The target is PaaI, a bacterial phenylacetic acid degradation protein.

Target sequence: MTVERVRDFIMARDTFAQHLGMSLDEVREGFARATMPVDDRHRNGVGLVHGGAIFALADLAFAAAANTSGVVSLSLTASISFLNAGRKGPLAAEAREISATKRIATYEVRVLDGEGTLLALCQATAYRKSHPIPEDDEEGKATS

Starting nanobody, numbered sequentially along the chain: EVQLVESGGGLVQAGGSLRLSCVASGILIERSYMAWYRQPPGNERDWVATIISQYISYADSVKGRFTVSRDNAKNTLYLQMNSLEPEDTATYYCWDFTNRIWGQGTLVTVSS

A model of the two together, with the target as the first chain:
């Protein structure tokens, strides 16, 4: 599967991201950007952007970037720091590979608002499996 | 290598219009995460507008007067500035959030 196809593969299967209105704007080797609007679905009890929605957007970008390796990548760890309150959308999450071995890759994910304010910083690691990302074949039920 | 080159600045009378261009190389404008900023003489850079995906956001001071658009065929980001006021006098920059690259800027002077 080519890097160009990773976006379509992930978005067709990630119903949680679809429900939150997320999209993948760019996917290239070791990098992805996801965007999300902000409406009532994304707000916490005080009207700010929910930390869970911010993390979900970061996770989508991370998953996309990690799967550009050409093999199935599974999340191992993620740590997020919430740096500024989110008020208005859209939000953008940009994931970038910062280190990789044969089996372990580490990503930095930055979540920004429309004015470029850094809302959150995430560090995540992925485990790389031995075989290619499935396409629309008969066994396309992978849950990475 | 990402490069951004602004053009289209100049001297204009209050109430006039200008269109600024930001020609990009090393990235595709179509999917870019970019903004326009401006720096008035002797002041800090101020955010003007951002474009990402289908979303465009504007600073309150320019809403209704300024419009951002893309031309994917020319790999160019535009800022259409109408109803210009002397307070719009500034050097205008395009910015790429992804690569953290500024253009060199284009000067807009609005005379009363």
């Amino acid at each position: 599967m080519t890097v160009e196809r990773v976006r379509d593969f992930i978005m067709a299967r990630d119903t949680f991201a679809q429900h939150l209105g997320m999209s993948l704007d760019e996917v290239r080797e070791g990098f992805a950007r996801a965007t999300m609007p902000v409406d009532d679905r994304h707000r916490n009890g005080v009207g700010l952007v929910h930390g869970g929605a911010i993390f979900a957007l970061a996770d989508l970008a991370f998953a996309a970037a990690a799967n550009t390796s050409g093999v199935v990548s599974l999340s191992l760890t993620a740590s997020i720091s919430f740096l500024n309150a989110g008020r208005k959308g859209p939000l953008a999450a940009e994931a970038r590979e910062i280190s990789a071995t044969k089996r372990i890759a580490t990503y930095e994910v930055r979540v920004l608002d429309g004015e470029g304010t850094l809302l959150a910083l995430c560090q995540a690691t992925a485990y790389r499996k031995s075989h290619p990302i499935p396409e629309d074949d008969e066994e396309g039920k992978a849950t990475s | 290598e990402v490069q951004l080159v602004e053009s289209g600045g100049g001297l204009v009378q209050a109430g006039g219009s200008l269109r600024l261009s930001c020609v990009a190389s090393g990235i595709l404008i179509e999917r870019s995460y970019m903004a326009w900023y401006r720096q008035p003489p002797g002041n800090e850079r101020d955010w003007v507008a951002t474009i990402i995906s289908q979303y465009i956001s504007y600073a309150d001071s320019v809403k209704g007067r300024f419009t951002v658009s893309r031309d994917n065929a020319k790999n160019t980001l535009y800022l259409q500035m109408n109803s210009l006021e002397p307070e719009d006098t500034a050097t205008y920059y395009c910015w790429d959030f992804t690569n953290r690259i500024w253009g060199q800027g284009t000067l807009v002077t609005v005379s009363s």

All structures and effects here are computed predictions, plausible but untested by experiment.

## Step 1: S57R, F97L

The starting design is our first template. Its S57 grazes the target's P90, and its F97 rests on G116. What do S57R and F97L do?

They are expected to hurt badly, leaving no reliable pose. Arginine may crowd the loop, or leucine may cover less than the ring.

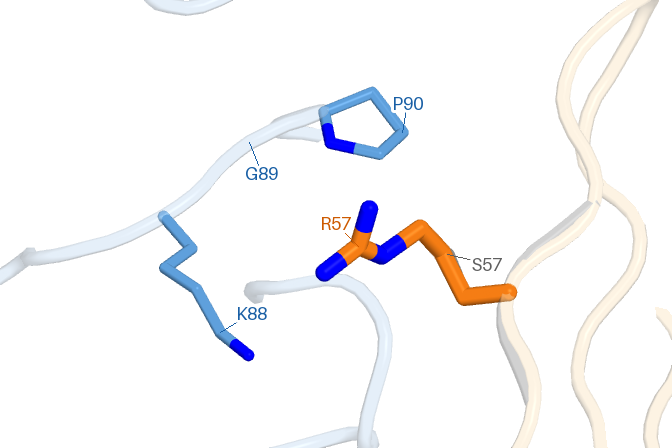
S57R (old side chain gray, new orange) overlaid on the template's pose, near target K88, G89 and P90 (blue). Throughout, dashed lines are the polar contacts of just the one model drawn; the text follows the consensus of the predictions, so the two can differ.

## Step 2: T98V

Binder T98 packs against target F31 and E94, hydrogen-bonds to R33 and E94, and bonds through its backbone to R96. What about T98V?

This edit alone is expected to hurt greatly, and the model cannot place the binder. Valine has threonine's shape without its hydroxyl, so that group's hydrogen bonds probably matter.

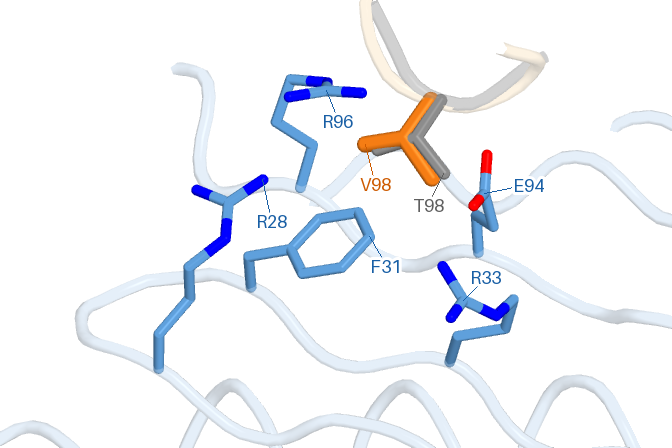
T98V overlaid on the template's pose, with target F31, R33, E94 and R96.

## Step 3: T50N, I52L, S53W, F97Y

Binder T50 packs on target G114 and bonds to its backbone, I52 lies against T35, S53 brushes D25 and T35, and F97 covers G116. How do T50N, I52L, S53W and F97Y fare?

Together they should hurt severely, and no convincing complex forms. Tryptophan's bulk is one suspect among the four changes.

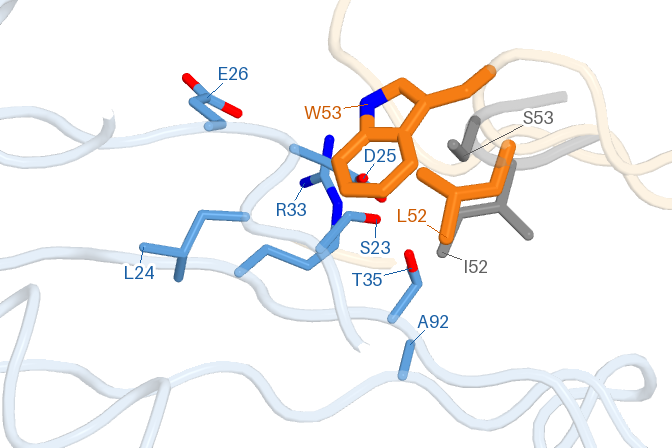
I52L and S53W overlaid on the template's pose, near target D25 and T35.

## Step 4: S32R, Y33S, T50I, I52V

Binder Y33 packs against target R33, A92, E94 and L112 and bonds to the D113 backbone. S32 skims R33, T50 holds G114, and I52 meets T35. What follows from S32R, Y33S, T50I and I52V?

The set is expected to hurt heavily, with no dependable pose. Losing the ring at 33 or the hydroxyl at 50 could each contribute.

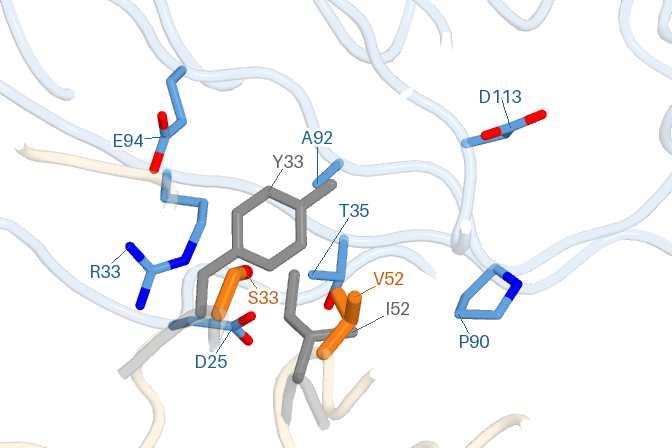
Y33S and I52V overlaid on the template's pose, with target R33, T35, A92 and E94.

## Step 5: S32T, Y55F, S57N, T98D

Binder Y55 lies on target P37 and P90, S32 and S57 make glancing contacts, and T98 bonds to R33 and E94. What if we make S32T, Y55F, S57N and T98D?

Predicted binding suffers greatly, and the pose becomes uncertain. Aspartate may be repelled by the target's E94, though it is not tested alone.

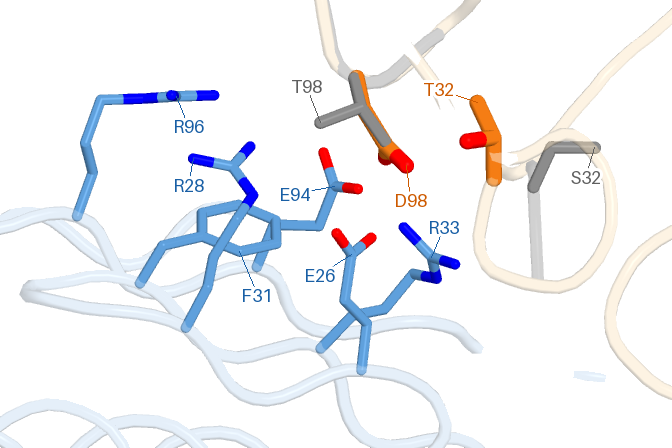
T98D and S32T overlaid on the template's pose, near target R33, E94 and R96.

## Step 6: Y33K, S57N

Y33K replaces the ring lying across target R33, A92, E94 and L112, while S57N changes a light contact with P90. Does the pair help?

It is expected to hurt a great deal, and the binder finds no settled position. A flexible, charged lysine probably substitutes poorly for a flat ring.

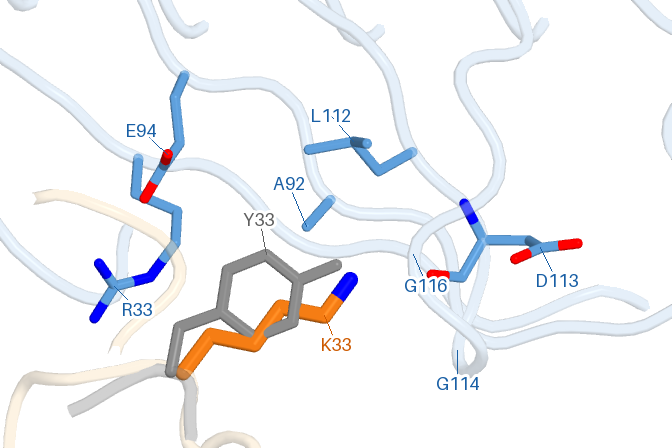
Y33K overlaid on the template's pose, with target R33, A92, E94 and L112.

## Step 7: T98M, N99D

Binder T98 bonds to target R33 and E94, while N99 has no lasting contact. How about T98M with N99D?

Expect these to hurt sharply, since no trustworthy pose emerges. Like valine, methionine lacks the hydroxyl, which may be explanation enough.

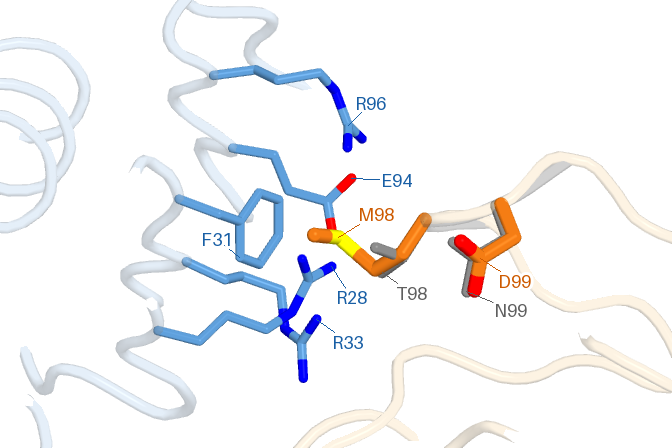
T98M and N99D overlaid on the template's pose, near target F31, R33 and E94.

## Step 8: R31H, T98R

Binder R31 sits near the target's similarly charged R7 and bonds through its backbone to R33, another partner of T98. What do R31H and T98R bring?

They are predicted to hurt badly, leaving the complex undefined. A long, positive side chain at 98 may fit poorly beside target R33 and R96.

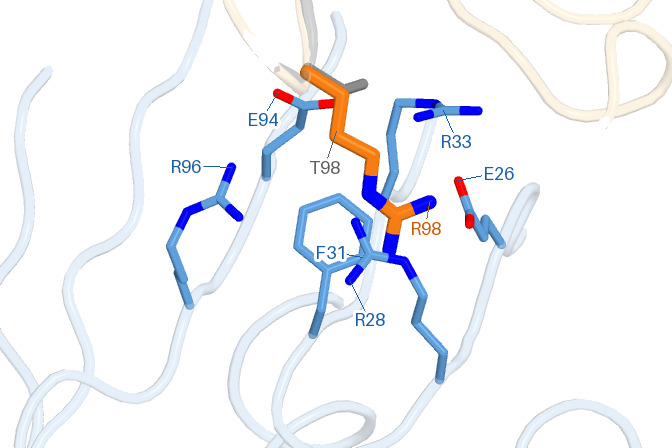
T98R overlaid on the template's pose, with target R33, E94 and R96.

## Step 9: R31S, Y33L, Y55T, T98S

Binder R31, Y33 and T98 all meet the target's R33, and Y55 covers P37 and P90. What happens with R31S, Y33L, Y55T and T98S?

This combination is expected to hurt severely, with no reliable placement. Serine keeps a hydroxyl at 98, but all four side chains shrink, so lost packing is a plausible cause.

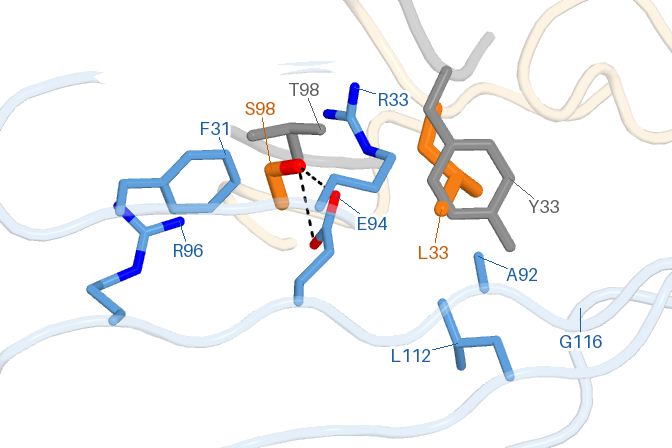
T98S and Y33L, with target F31, R33, E94 and L112.

## Step 10: R31Y

Binder R31 has a backbone bond to target R33 and a like-charged neighbor in R7. What does R31Y do alone?

It is expected to hurt, though less drastically than the earlier edits. Y31 keeps the backbone bond and removes the charge conflict, so the contacts do not explain the loss.

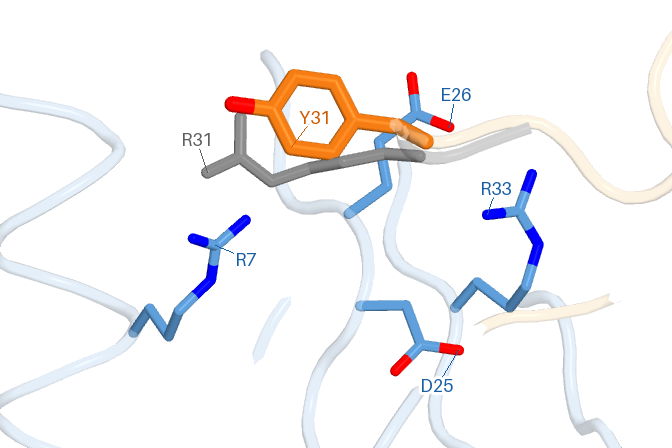
R31Y, with target R7, D25, E26 and R33.

## Step 11: S53T

Binder S53 only brushes target D25 and T35. What comes of adding a methyl group with S53T?

The model expects it to hurt. T53 packs against D25 and hydrogen-bonds to it, so added contacts are no guarantee. Perhaps a branched side chain is awkward here.

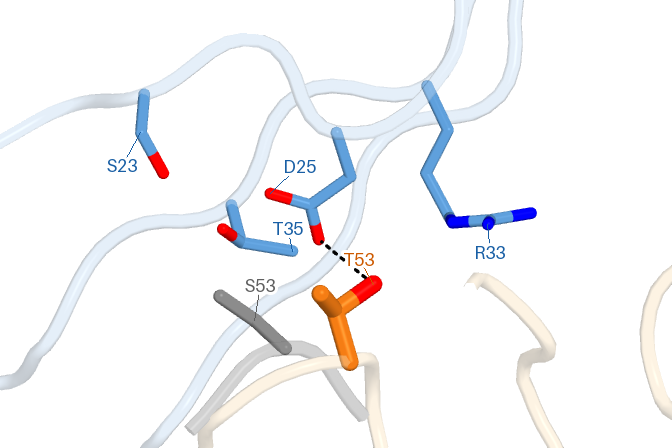
S53T, near target D25 and T35.

## Step 12: Y33F, F97M

Binder Y33 bonds to the target's D113 backbone besides packing on the strands, and F97 sits on G116. What is the effect of Y33F with F97M?

The pair should hurt greatly, and no clear pose survives. The lost hydroxyl at 33, the lost ring at 97, or both could be responsible.

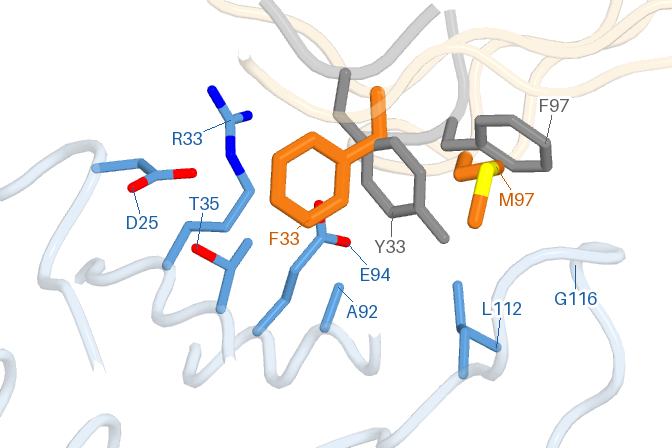
Y33F and F97M, with target R33, E94, L112 and G116.

## Step 13: I52V

Binder I52 packs against target T35. What does I52V, one carbon smaller, do by itself?

It is expected to help, and this design becomes the template. V52 still meets T35. Binder R31 gains a bond to the target's D25 backbone and F97 reaches L112, while T50 stops packing on G114. The smaller side chain may let the loops settle differently.

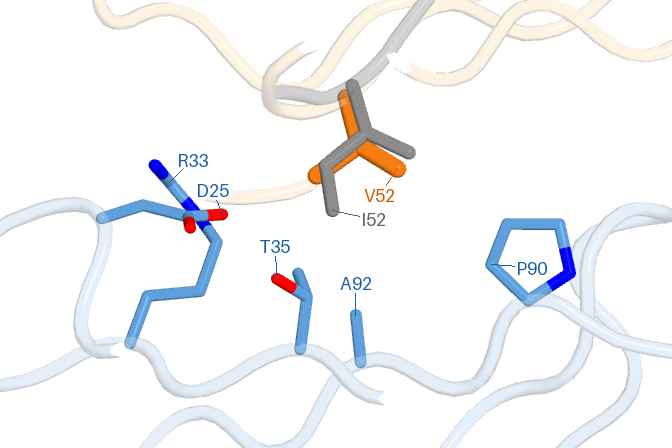
I52V, with target T35, P90 and A92.

## Step 14: R31T, Y33F

In this template, R31 lies near target R7 and bonds to the D25 backbone and to R33. Y33 packs on R33, A92 and E94. How do R31T and Y33F fare?

Together they are predicted to help, and both join the template. T31 keeps the backbone bond to R33, shedding the D25 bond and the charge conflict. F33 adds L112 to its contacts. Binder T50 packs on G114 again, though R100 loses a salt bridge to target E108.

Less repulsion and better nonpolar packing may both contribute. Phenylalanine is evidently tolerated here, which casts suspicion on F97M in step 12, although the template differs.

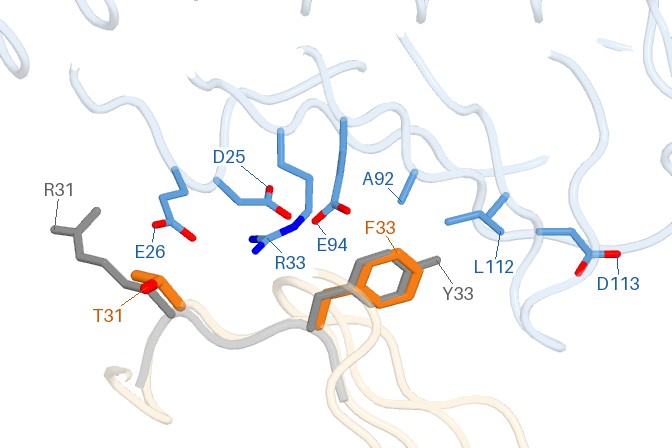
Y33F and R31T, with target D25, R33, A92, E94 and L112.

## Step 15: T31Y, F33Y, T50E, T98Y

Binder T31, F33 and T98 converge on target R33, while T50 bonds to the G114 backbone. What about T31Y, F33Y, T50E and T98Y?

They are expected to hurt heavily, and the model loses the pose. Tyrosine may be too large at 98, and glutamate at 50 cannot donate threonine's hydrogen bond.

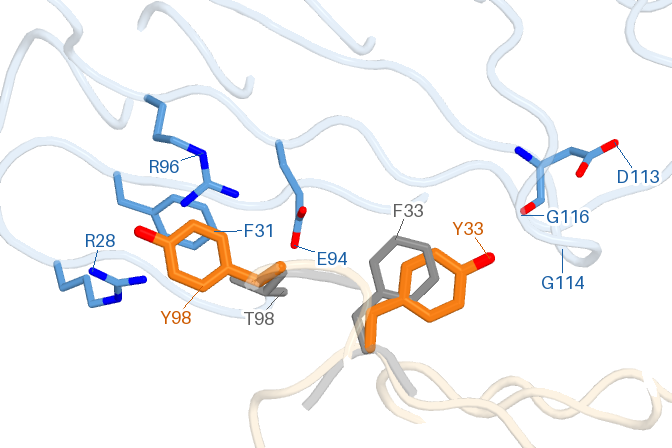
T98Y and F33Y overlaid on the template's pose, with target F31, E94, R96 and D113.

## Step 16: E30R, S53G, Q54K, S57A

Binder E30 and Q54 have no stable contacts. S53 now bonds to target D25 and packs on T35, and S57 skims G89, P90 and G114. What do E30R, S53G, Q54K and S57A do?

The group is expected to help, and all four enter the template. G53 bonds to D25 through its backbone, K54 grazes S23, A57 brushes P90, and R30 stays free. Binder Y55 gains target T35 and M36, and T31 gains E26. Glycine may let the loop sit closer, and added positive charge may suit D25 and E26, but no edit is isolated.

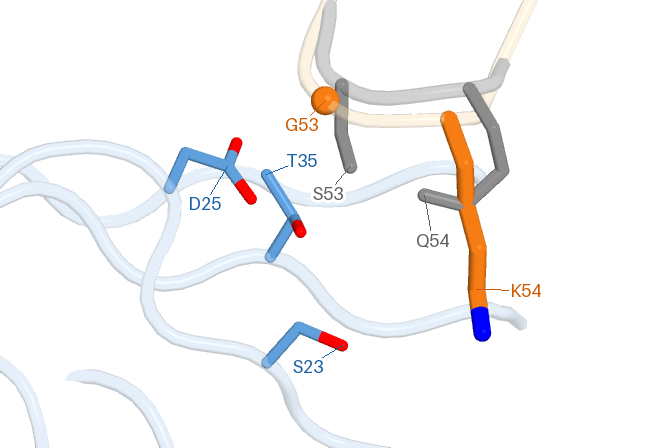
S53G and Q54K, near target S23, D25 and T35.

## Step 17: S32Q, R100D

Binder S32 lightly touches target R33, and R100 sits close to the like-charged R110. How do S32Q and R100D turn out?

They are expected to hurt considerably, so the template stays. Q32 still only skims R33, D100 finds no steady partner, and T31 loses target E26. These modest changes do not explain so large a drop.

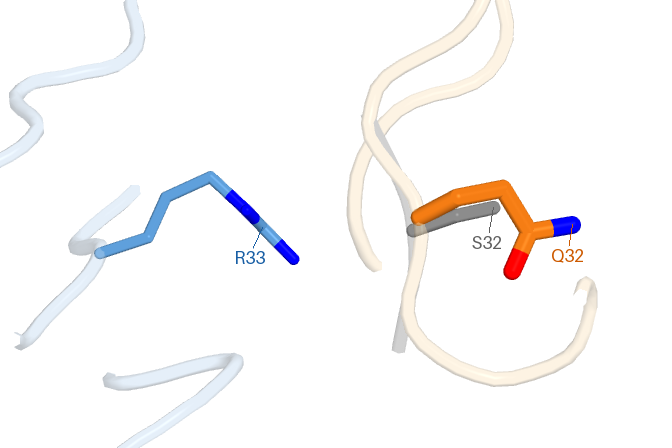
S32Q beside target R33.

## What PaaI wants

The best design comes from step 16 and is predicted to bind far better than the start. It carries E30R, R31T, Y33F, I52V, S53G, Q54K and S57A.

Final sequence: EVQLVESGGGLVQAGGSLRLSCVASGILIRTSFMAWYRQPPGNERDWVATIVGKYIAYADSVKGRFTVSRDNAKNTLYLQMNSLEPEDTATYYCWDFTNRIWGQGTLVTVSS

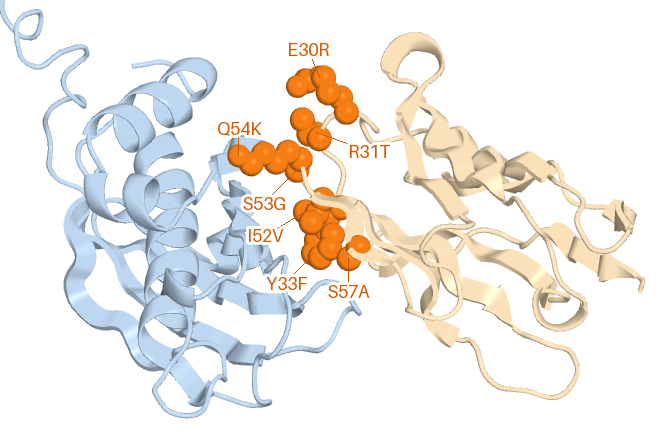
The final complex, with the target pale blue, the binder pale orange and changed side chains as orange spheres.

The predictions favor threonine at binder position 98, bonding to target R33 and E94, and an aromatic ring at 33, lying across R33, A92, E94 and L112. Binder Y55 covers T35, M36, P37 and P90. The target's G114 to G116 loop is held by binder Y37, W47, T50 and F97.

Around these contacts, the model prefers small side chains: valine at 52 and, on evidence from combined edits, threonine at 31, glycine at 53 and alanine at 57.

The predictions argue against removing the hydroxyl at 98, placing tyrosine at 31 or enlarging 53. Every variant that changes T50, Y55 or F97 also fares poorly, though always alongside other edits. An extra hydrogen bond or one less charge conflict does not by itself ensure better predicted binding.